The target was a bacterial VOC domain-containing protein: MIQRQIVQNAYVVNDVFQSALRMVDLIGAGPFFVLEHIALSECLYRGKQVHFDHTSAYGQCGPIMIELVQQNNDAPSAFRDMYAPGEEGLHHVASFVDDFDAEVARYAALGFEAANLATTTGGTRFAYIDTTSLLGHMVEFYEDDQGVRDFYAMVAAAAVDWDGSDPVRVLG

The starting binder was a nanobody of 116 residues: QVQLQESGGGLVQPGGSLRLSCAASGDTSSIRLRGWYRQSPGKQRELVATINRGVEFDHVYSVKGRFTISRENAKNAWYLQMNSLKPEDTGVYYCHAFLGLFGMSWGQGTQVTVSS

Here is the predicted structure of the unmutated complex.
């Protein structure tokens, strides 16, 4: 049995800074790292090239990373498939995959198509699969590479023995 | 690709000072955040200091007031000035570059040893 280990829960939010502080208070997640206007070398919405402009905050809570996603523009996206501007909520759970193309094809064969396919400027591919009809939320996975592993490790390490100080940290 | 090289580590007595240097080469225009991490024996690697757009952020609070990060754009270099060193500052210091989501680059590390 191949387990798709869940490593992230992610939420659509209106303001990553306010929402990060609420997550700190509510469940002790953090510290949160904010990346503003995340650059992507490619972003497809259901097969069509889009300019998706978003800001995310990332903070550890036990074994799971919490991502807070703020969409900055009005492009179509996996996030707007579920939440209108002003609405907030759980959007996806995430895992790493060894064979990205095979995993996309596997979900498609099960009747679940990608709402977004994207590539970071460093070359990491990721997908949001529209599983909402079955799960009530989407599934994300990243092409498993050292860059994504290093980022997850950095976020997790910051939470070890964290005293609650400087809870929201902008990375750029 | 960005490559990083540390220098300036060594042996110093408690209360002394060291200045670490990081030289960056390759696609240095892609660097969004510059920093220093350290790893003490038996501990996880921890963030020491970062500098973004010429403004310091995310000072490591256990070393606040003793360590200062700075950068020199003309040389694609940044520095960690370490003053009032204590034995607990002993460890391997790594320079670090953040290139964007899932993009990080590390130096090989330079040993700092603080002992009487």
């Amino acid at each position: 049995m191949i387990q798709r280990q869940i490593v992230q829960n992610a939420y659509v939010v209106n303001d990553v800074f306010q929402s990060a502080l609420r997550m700190v208070d509510l469940i002790g997640a953090g510290p949160f790292f904010v990346l503003e206007h995340i650059a992507l070398s490619e972003c497809l919405y259901r097969g069509k090239q889009v300019h998706f402009d978003h800001t995310s905050a990332y903070g550890q809570c036990g074994p799971i990373m919490i991502e807070l996603v703020q969409q900055n523009n009005d492009a179509p996206s996996a996030f707007r498939d579920m939440y209108a501007p002003g609405e907030e909520g759980l959007h996806h759970v995430a895992s790493f995959v060894d064979d990205f193309d095979a995993e996309v094809a596997r979900y498609a064969a099960l009747g679940f198509e990608a709402a977004n396919l994207a590539t970071t400027t460093g070359g990491t591919r990721f997908a949001y699969i529209d599983t909402t009809s079955l799960l009530g939320h989407m599934v994300e996975f990243y092409e498993d590479d050292q860059g994504v592993r290093d980022f997850y490790a950095m976020v997790a390490a910051a939470a070890v023995d964290w005293d609650g100080s400087d809870p929201v940290r902008v990375l750029g | 690709q960005v490559q990083l090289q540390e220098s300036g580590g060594g042996l110093v007595q408690p209360g002394g000072s060291l200045r670490l240097s990081c030289a960056a080469s390759g696609d240095t225009s892609s660097i969004r955040l510059r920093g220093w991490y350290r790893q003490s024996p038996g501990k996880q690697r921890e963030l020491v200091a970062t500098i973004n757009r010429g403004v310091e952020f995310d000072h490591v609070y256990s070393v606040k007031g003793r360590f200062t990060i700075s950068r020199e754009n003309a040389k694609n270099a940044w520095y960690l000035q370490m003053n009032s060193l204590k034995p607990e500052d002993t460890g391997v210091y790594y320079c670090h570059a953040f290139l964007g989501l899932f993009g990080m680059s590390w130096g090989q590390g330079t040993q700092v040893t603080v002992s009487s």

The site combined a target helix bearing Val148, Asp150, Phe151 and Met154, strand residues including Leu35, Tyr58 and Tyr142, a loop at Thr121 and Gly122, and the C-terminal stretch from Asp166 to Gly172. The binder's CDR3 supplied the hydrophobic Phe98, Leu101, Phe102 and Met104, while its CDR1 reached the target's tail. Both chains are numbered sequentially, without an antibody scheme.

All structures and outcomes here were computed, and none was measured in an experiment. Each variant was built on the best design so far, the incumbent, and compared with it.

## Variant 1: positions 58 and 98

Changing binder Asp58 to Tyr and Phe98 to Trp weakened the modelled interaction. Asp58, in CDR2, had no stable contact, whereas Phe98 had rested against target Leu35, Phe151 and Leu171. The variant could not be placed reliably, and this pairing could not show which substitution was responsible.

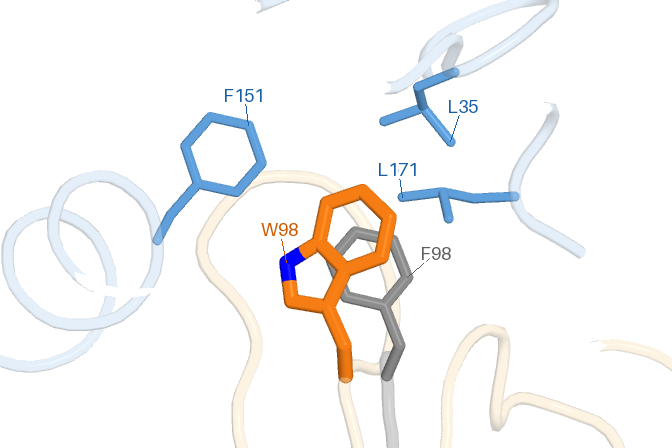
Binder Phe98 to Trp beside target Leu35, Phe151 and Leu171, with the old side chain gray, the new one orange and target residues blue. Only one of the repeated predictions is pictured each time, with dashes for its possible hydrogen bonds; the text goes by what most predictions agree on, which may be fewer bonds.

## Variant 2: position 33

Leu33 to Pro, in the binder's CDR1, was disfavored by the calculation. Leucine had touched target Leu171, and with proline no dependable arrangement emerged. Proline restricts the backbone and lacks an amide hydrogen, so it may have distorted the loop.

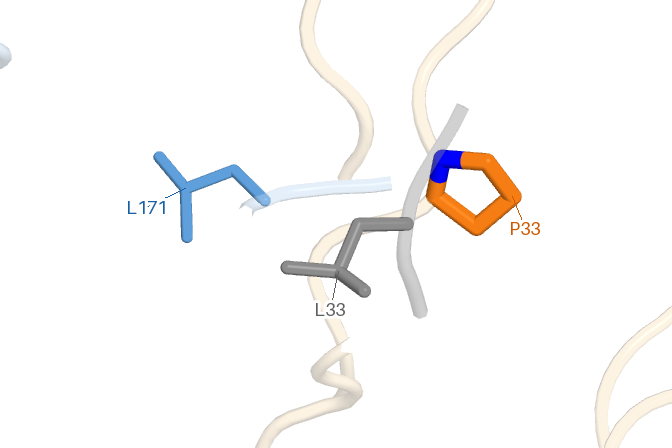
Binder Leu33 to Pro near target Leu171.

## Variant 3: position 98

On its own, binder Phe98 to Trp was expected to hurt. The new contacts were uncertain, but the larger indole ring plausibly fitted poorly among target Leu35, Phe151 and Leu171. This substitution could have sufficed to explain variant 1.

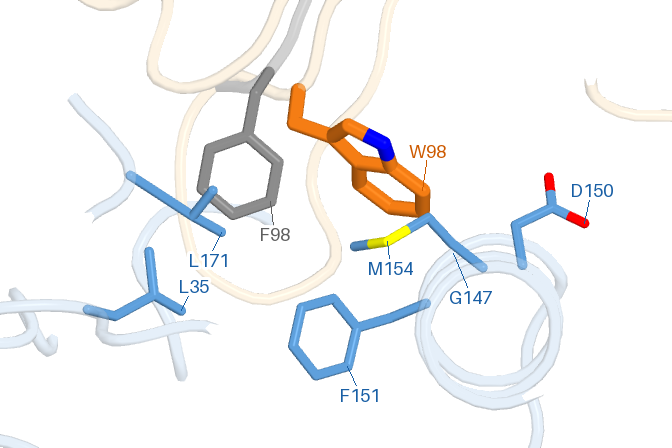
Binder Phe98 to Trp among target Leu35, Phe151, Met154 and Leu171.

## Variant 4: positions 33 and 102

A binder carrying Leu33 to Ile and Phe102 to Asn was predicted to bind worse. Leu33 had met target Leu171, while Phe102 had nestled among target Thr120, Thr124, Tyr142, Gly147, Val148 and Phe151. Trading that ring for a small amide was the more drastic change, but the two effects were not separated, and the resulting complex was too uncertain to interpret.

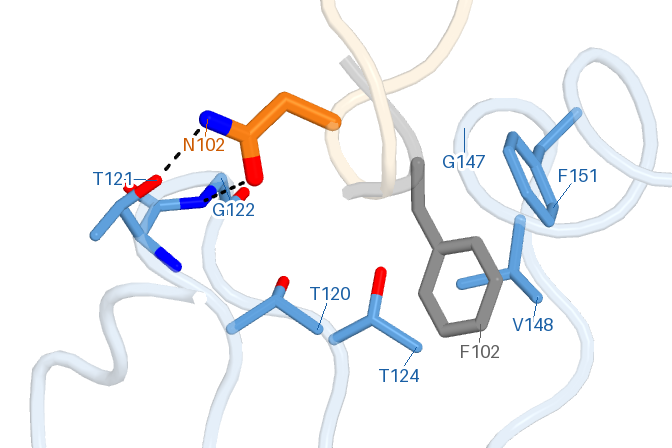
Binder Phe102 to Asn with target Thr120, Thr124, Val148 and Phe151.

## Variant 5: position 100

The predicted effect of Gly100 to Phe, in the binder's CDR3, was negative. Glycine had only grazed target Leu35, and the variant had no trustworthy placement. The loop may have needed glycine's backbone freedom or lacked room for a ring.

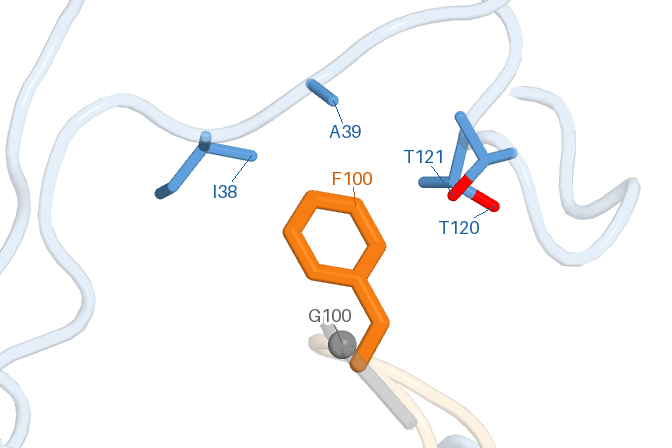
Binder Gly100 to Phe near target Ile38, Ala39, Thr120 and Thr121.

## Variant 6: position 53

Arg53 to Ser, in the binder's CDR2, left the modelled interaction essentially unchanged. Arginine had brushed target Gly172, and serine made no lasting contact, suggesting that the long, charged side chain contributed little. The starting design remained the incumbent.

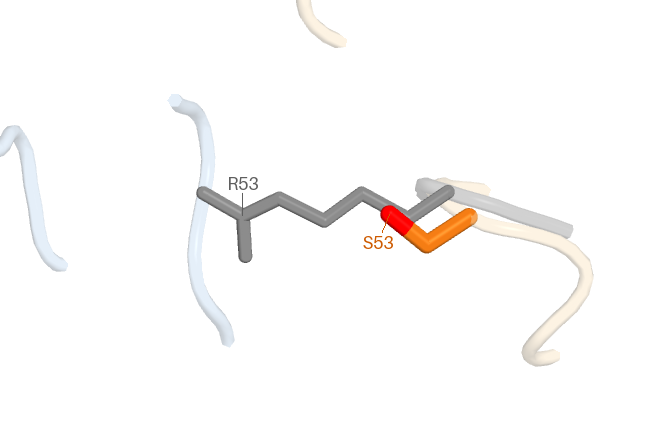
Binder Arg53 to Ser, with the old binder overlaid on the new pose and no target residue near enough to draw.

## Variant 7: position 98

With binder Phe98 changed to Met, the modelled interaction got stronger, and this variant became the incumbent. Methionine kept the same target partners: Leu35, Phe151 and Leu171. Elsewhere, binder Leu33 and Leu47 gained contacts with target Met154 and Ala157, respectively, and binder Arg53 hydrogen-bonded to the backbone of target Gly172. Binder Arg32 lost its bond to the backbone of target Glu36, and binder Met104 left target Met154.

Taken with the tryptophan result, this suggested that a slim, flexible hydrophobic side chain let the surfaces settle together better than a rigid ring did.

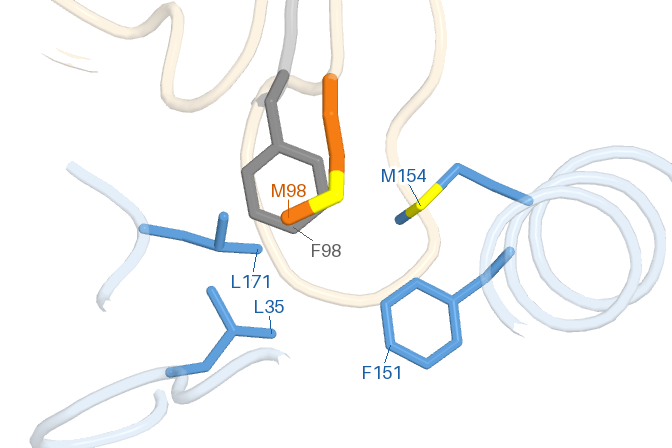
Binder Phe98 to Met among target Leu35, Phe151, Met154 and Leu171.

## Variant 8: position 103

The calculation favored Gly103 to Asp in the binder's CDR3, and it was carried forward. Glycine had no persistent partner, whereas aspartate lay against target Gly122. No salt bridge appeared, so the benefit may have come from added contact or a less mobile loop.

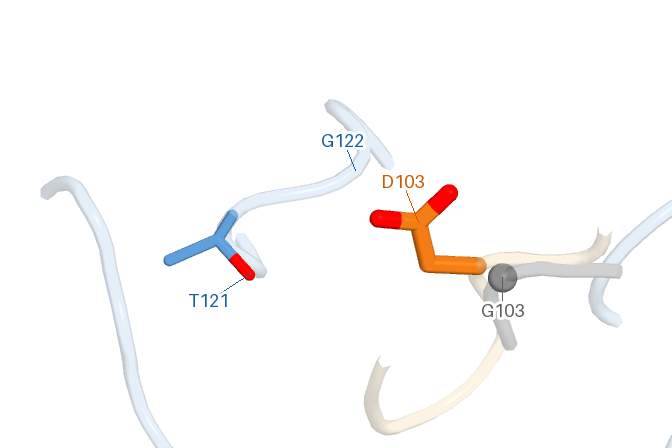
Binder Gly103 to Asp beside target Thr121 and Gly122.

## Variant 9: position 102

Binder Phe102 to Asn, now alone, made the modelled interaction far weaker. Asparagine hydrogen-bonded to target Thr120 and Thr124 and touched Gly147 and Val148, but lacked the ring's contacts with target Tyr142 and Phe151. Binder Phe57, Met98 and Leu101 also parted from target Arg169, Leu35 and Ile38, respectively. New hydrogen bonds apparently could not repay the loss of aromatic packing.

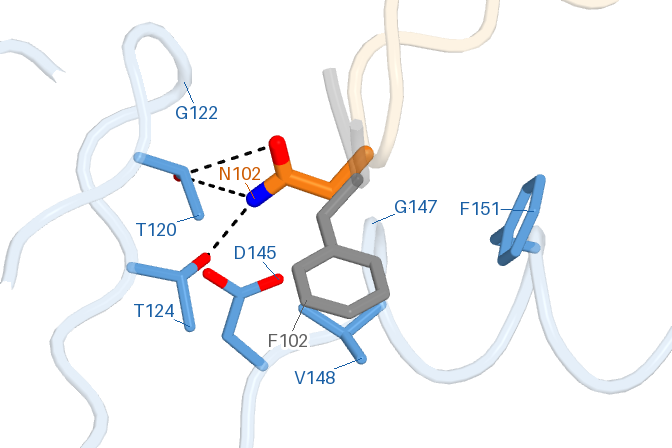
Binder Phe102 to Asn among target Thr120, Thr124, Gly147, Val148 and Phe151.

## Variant 10: positions 57 and 103

With Phe57 to Tyr and Asp103 to Gln, the binder was predicted to bind far better, and both substitutions were kept. In CDR2, tyrosine preserved phenylalanine's contact with target Arg169 and added packing and a hydrogen bond to target Asp166, a natural partner for a hydroxyl. The longer, neutral glutamine still touched target Gly122 and also hydrogen-bonded to Thr121.

These gains seemed to outweigh the packing lost between binder Arg32, Leu101 and Trp106 and target Gly172, Thr120 and Asp150, respectively. Neither substitution could be credited alone.

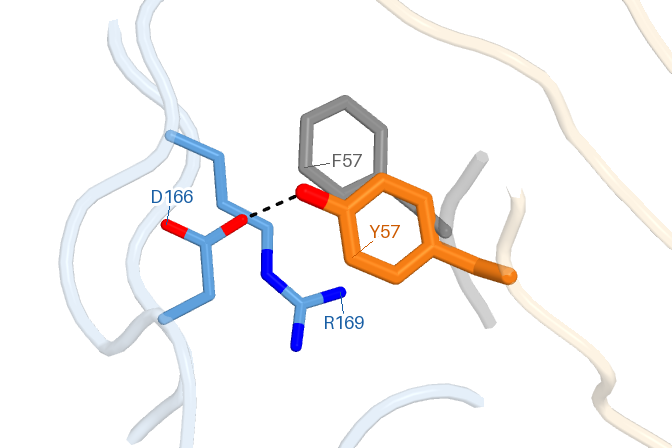
Binder Phe57 to Tyr beside target Asp166 and Arg169.

## Variant 11: position 57

The predicted effect of binder Tyr57 to Arg was neutral, so tyrosine stayed. Arginine formed a salt bridge with target Asp166 but gave up the ring's packing on Asp166 and Arg169, both of which now hydrogen-bonded to binder His59. Binder Arg32 exchanged one hydrogen bond to target Gly172 for another, and binder Asn52 lost contact with target Leu171 and Gly172. Gains and losses presumably cancelled.

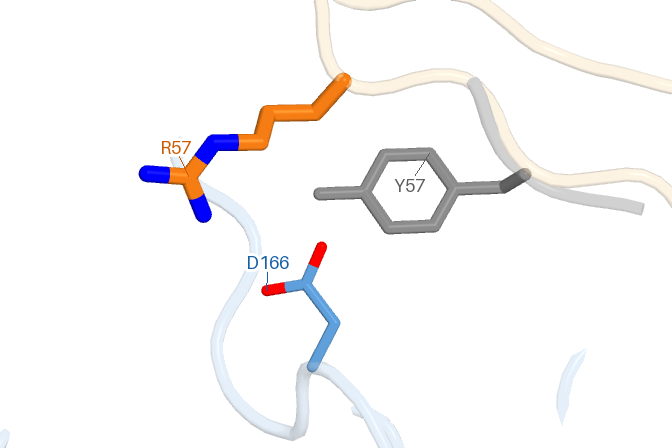
Binder Tyr57 to Arg near target Asp166, with the old binder overlaid on the new pose.

## Variant 12: positions 52 and 101

Together, binder Asn52 to Thr and Leu101 to Ile were expected to hurt. Threonine still touched target Leu171 but lacked asparagine's hydrogen bonds to the backbone of Val170 and Gly172. Isoleucine retained target Leu35, Ile38 and Tyr58 while exchanging Phe151 for Thr120. Binder Tyr57 also lost its hold on target Asp166, and binder Arg53 its bond to target Val170. Both new side chains branch close to the backbone, and either could have disturbed the fit.

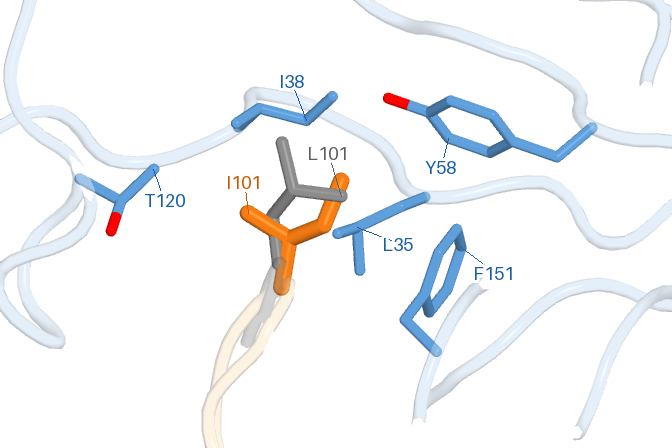
Binder Leu101 to Ile among target Leu35, Ile38, Tyr58, Thr120 and Phe151.

## Variant 13: position 32

Arg32 to Lys, in the binder's CDR1, had a positive predicted effect and produced a new incumbent. Both residues lay against target Leu35 and shared a main-chain hydrogen bond with target Gly172. The contacts therefore did not explain the gain.

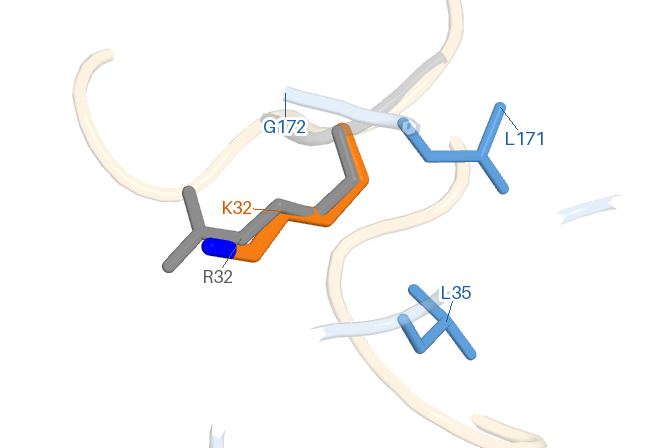
Binder Arg32 to Lys near target Leu35, Leu171 and Gly172.

## Variant 14: position 104

The calculation was indifferent to binder Met104 to Asn, and the incumbent stood. Methionine had leaned on target Asp150 and Phe151, whereas asparagine only skimmed Gly147 and Asp150. Target Asp150 lost a hydrogen bond from binder Trp106 but gained a salt bridge with binder Arg45, and binder Phe102 reached target Gly147. These additions may have compensated.

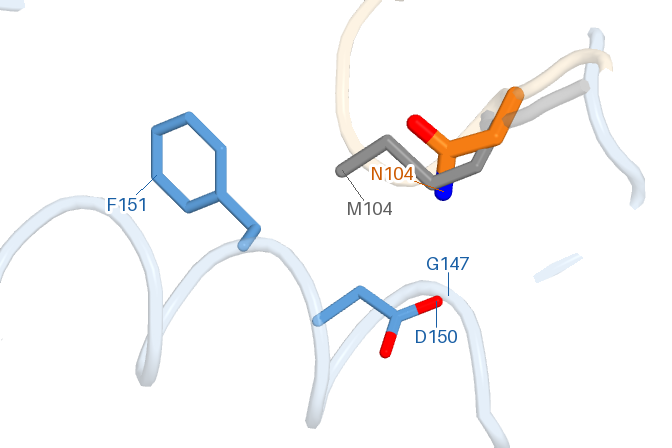
Binder Met104 to Asn beside target Gly147, Asp150 and Phe151.

## Variant 15: positions 52 and 104

Pairing binder Asn52 to Ile with Met104 to Asn left predicted binding about the same, and neither was kept. Isoleucine gave up the hydrogen bond to the backbone of target Val170 but touched target Phe33 and Arg169 as well as Leu171, so packing may have replaced polar bonding. Binder Asn104 again made only glancing contact, while binder Leu33 and Phe102 picked up target Leu171 and Gly147, respectively.

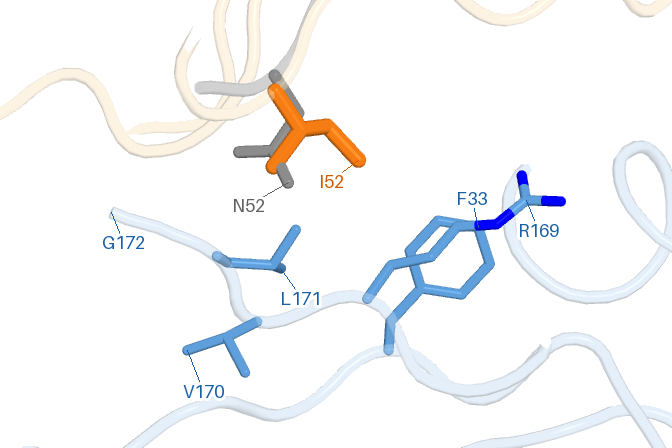
Binder Asn52 to Ile with target Phe33, Arg169, Val170, Leu171 and Gly172.

## What the predictions favored

The best design was variant 13, predicted to bind far better than the start. It carried Arg32 to Lys, Phe57 to Tyr, Phe98 to Met and, by way of Asp, Gly103 to Gln.

Its sequence was: QVQLQESGGGLVQPGGSLRLSCAASGDTSSIKLRGWYRQSPGKQRELVATINRGVEYDHVYSVKGRFTISRENAKNAWYLQMNSLKPEDTGVYYCHAMLGLFQMSWGQGTQVTVSS

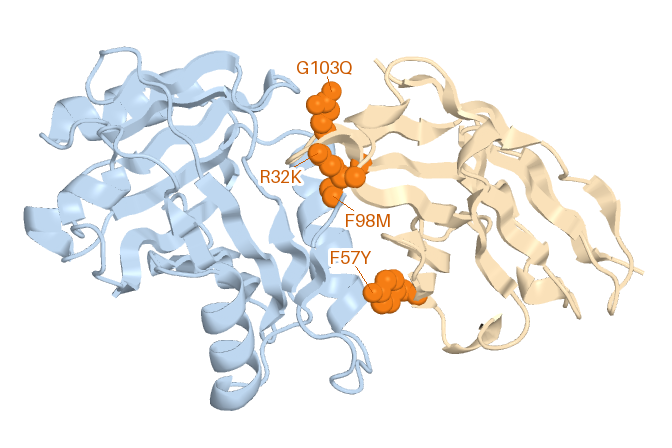
The whole final complex, with the target pale blue, the binder pale orange and side chains that differ from the start as orange spheres.

The predictions favored a hydrophobic CDR3 gathered around target Phe151, with flexible Met98, aliphatic Leu101 and aromatic Phe102, although Leu101 was never varied alone. Around this core, they favored side chains that added hydrogen bonds while keeping their packing: as a pair, binder Tyr57 facing target Asp166 and binder Gln103 facing target Thr121. Elsewhere on the binder, lysine was preferred to arginine at 32, and Arg57, Ser53 and Asn104 were tolerated, as was Ile52 alongside Asn104.

The calculations argued against tryptophan at binder position 98, proline at 33, phenylalanine at 100, and Thr52 combined with Ile101. Above all, they disfavored replacing the ring of binder Phe102 with a small polar amide, even one that formed hydrogen bonds of its own.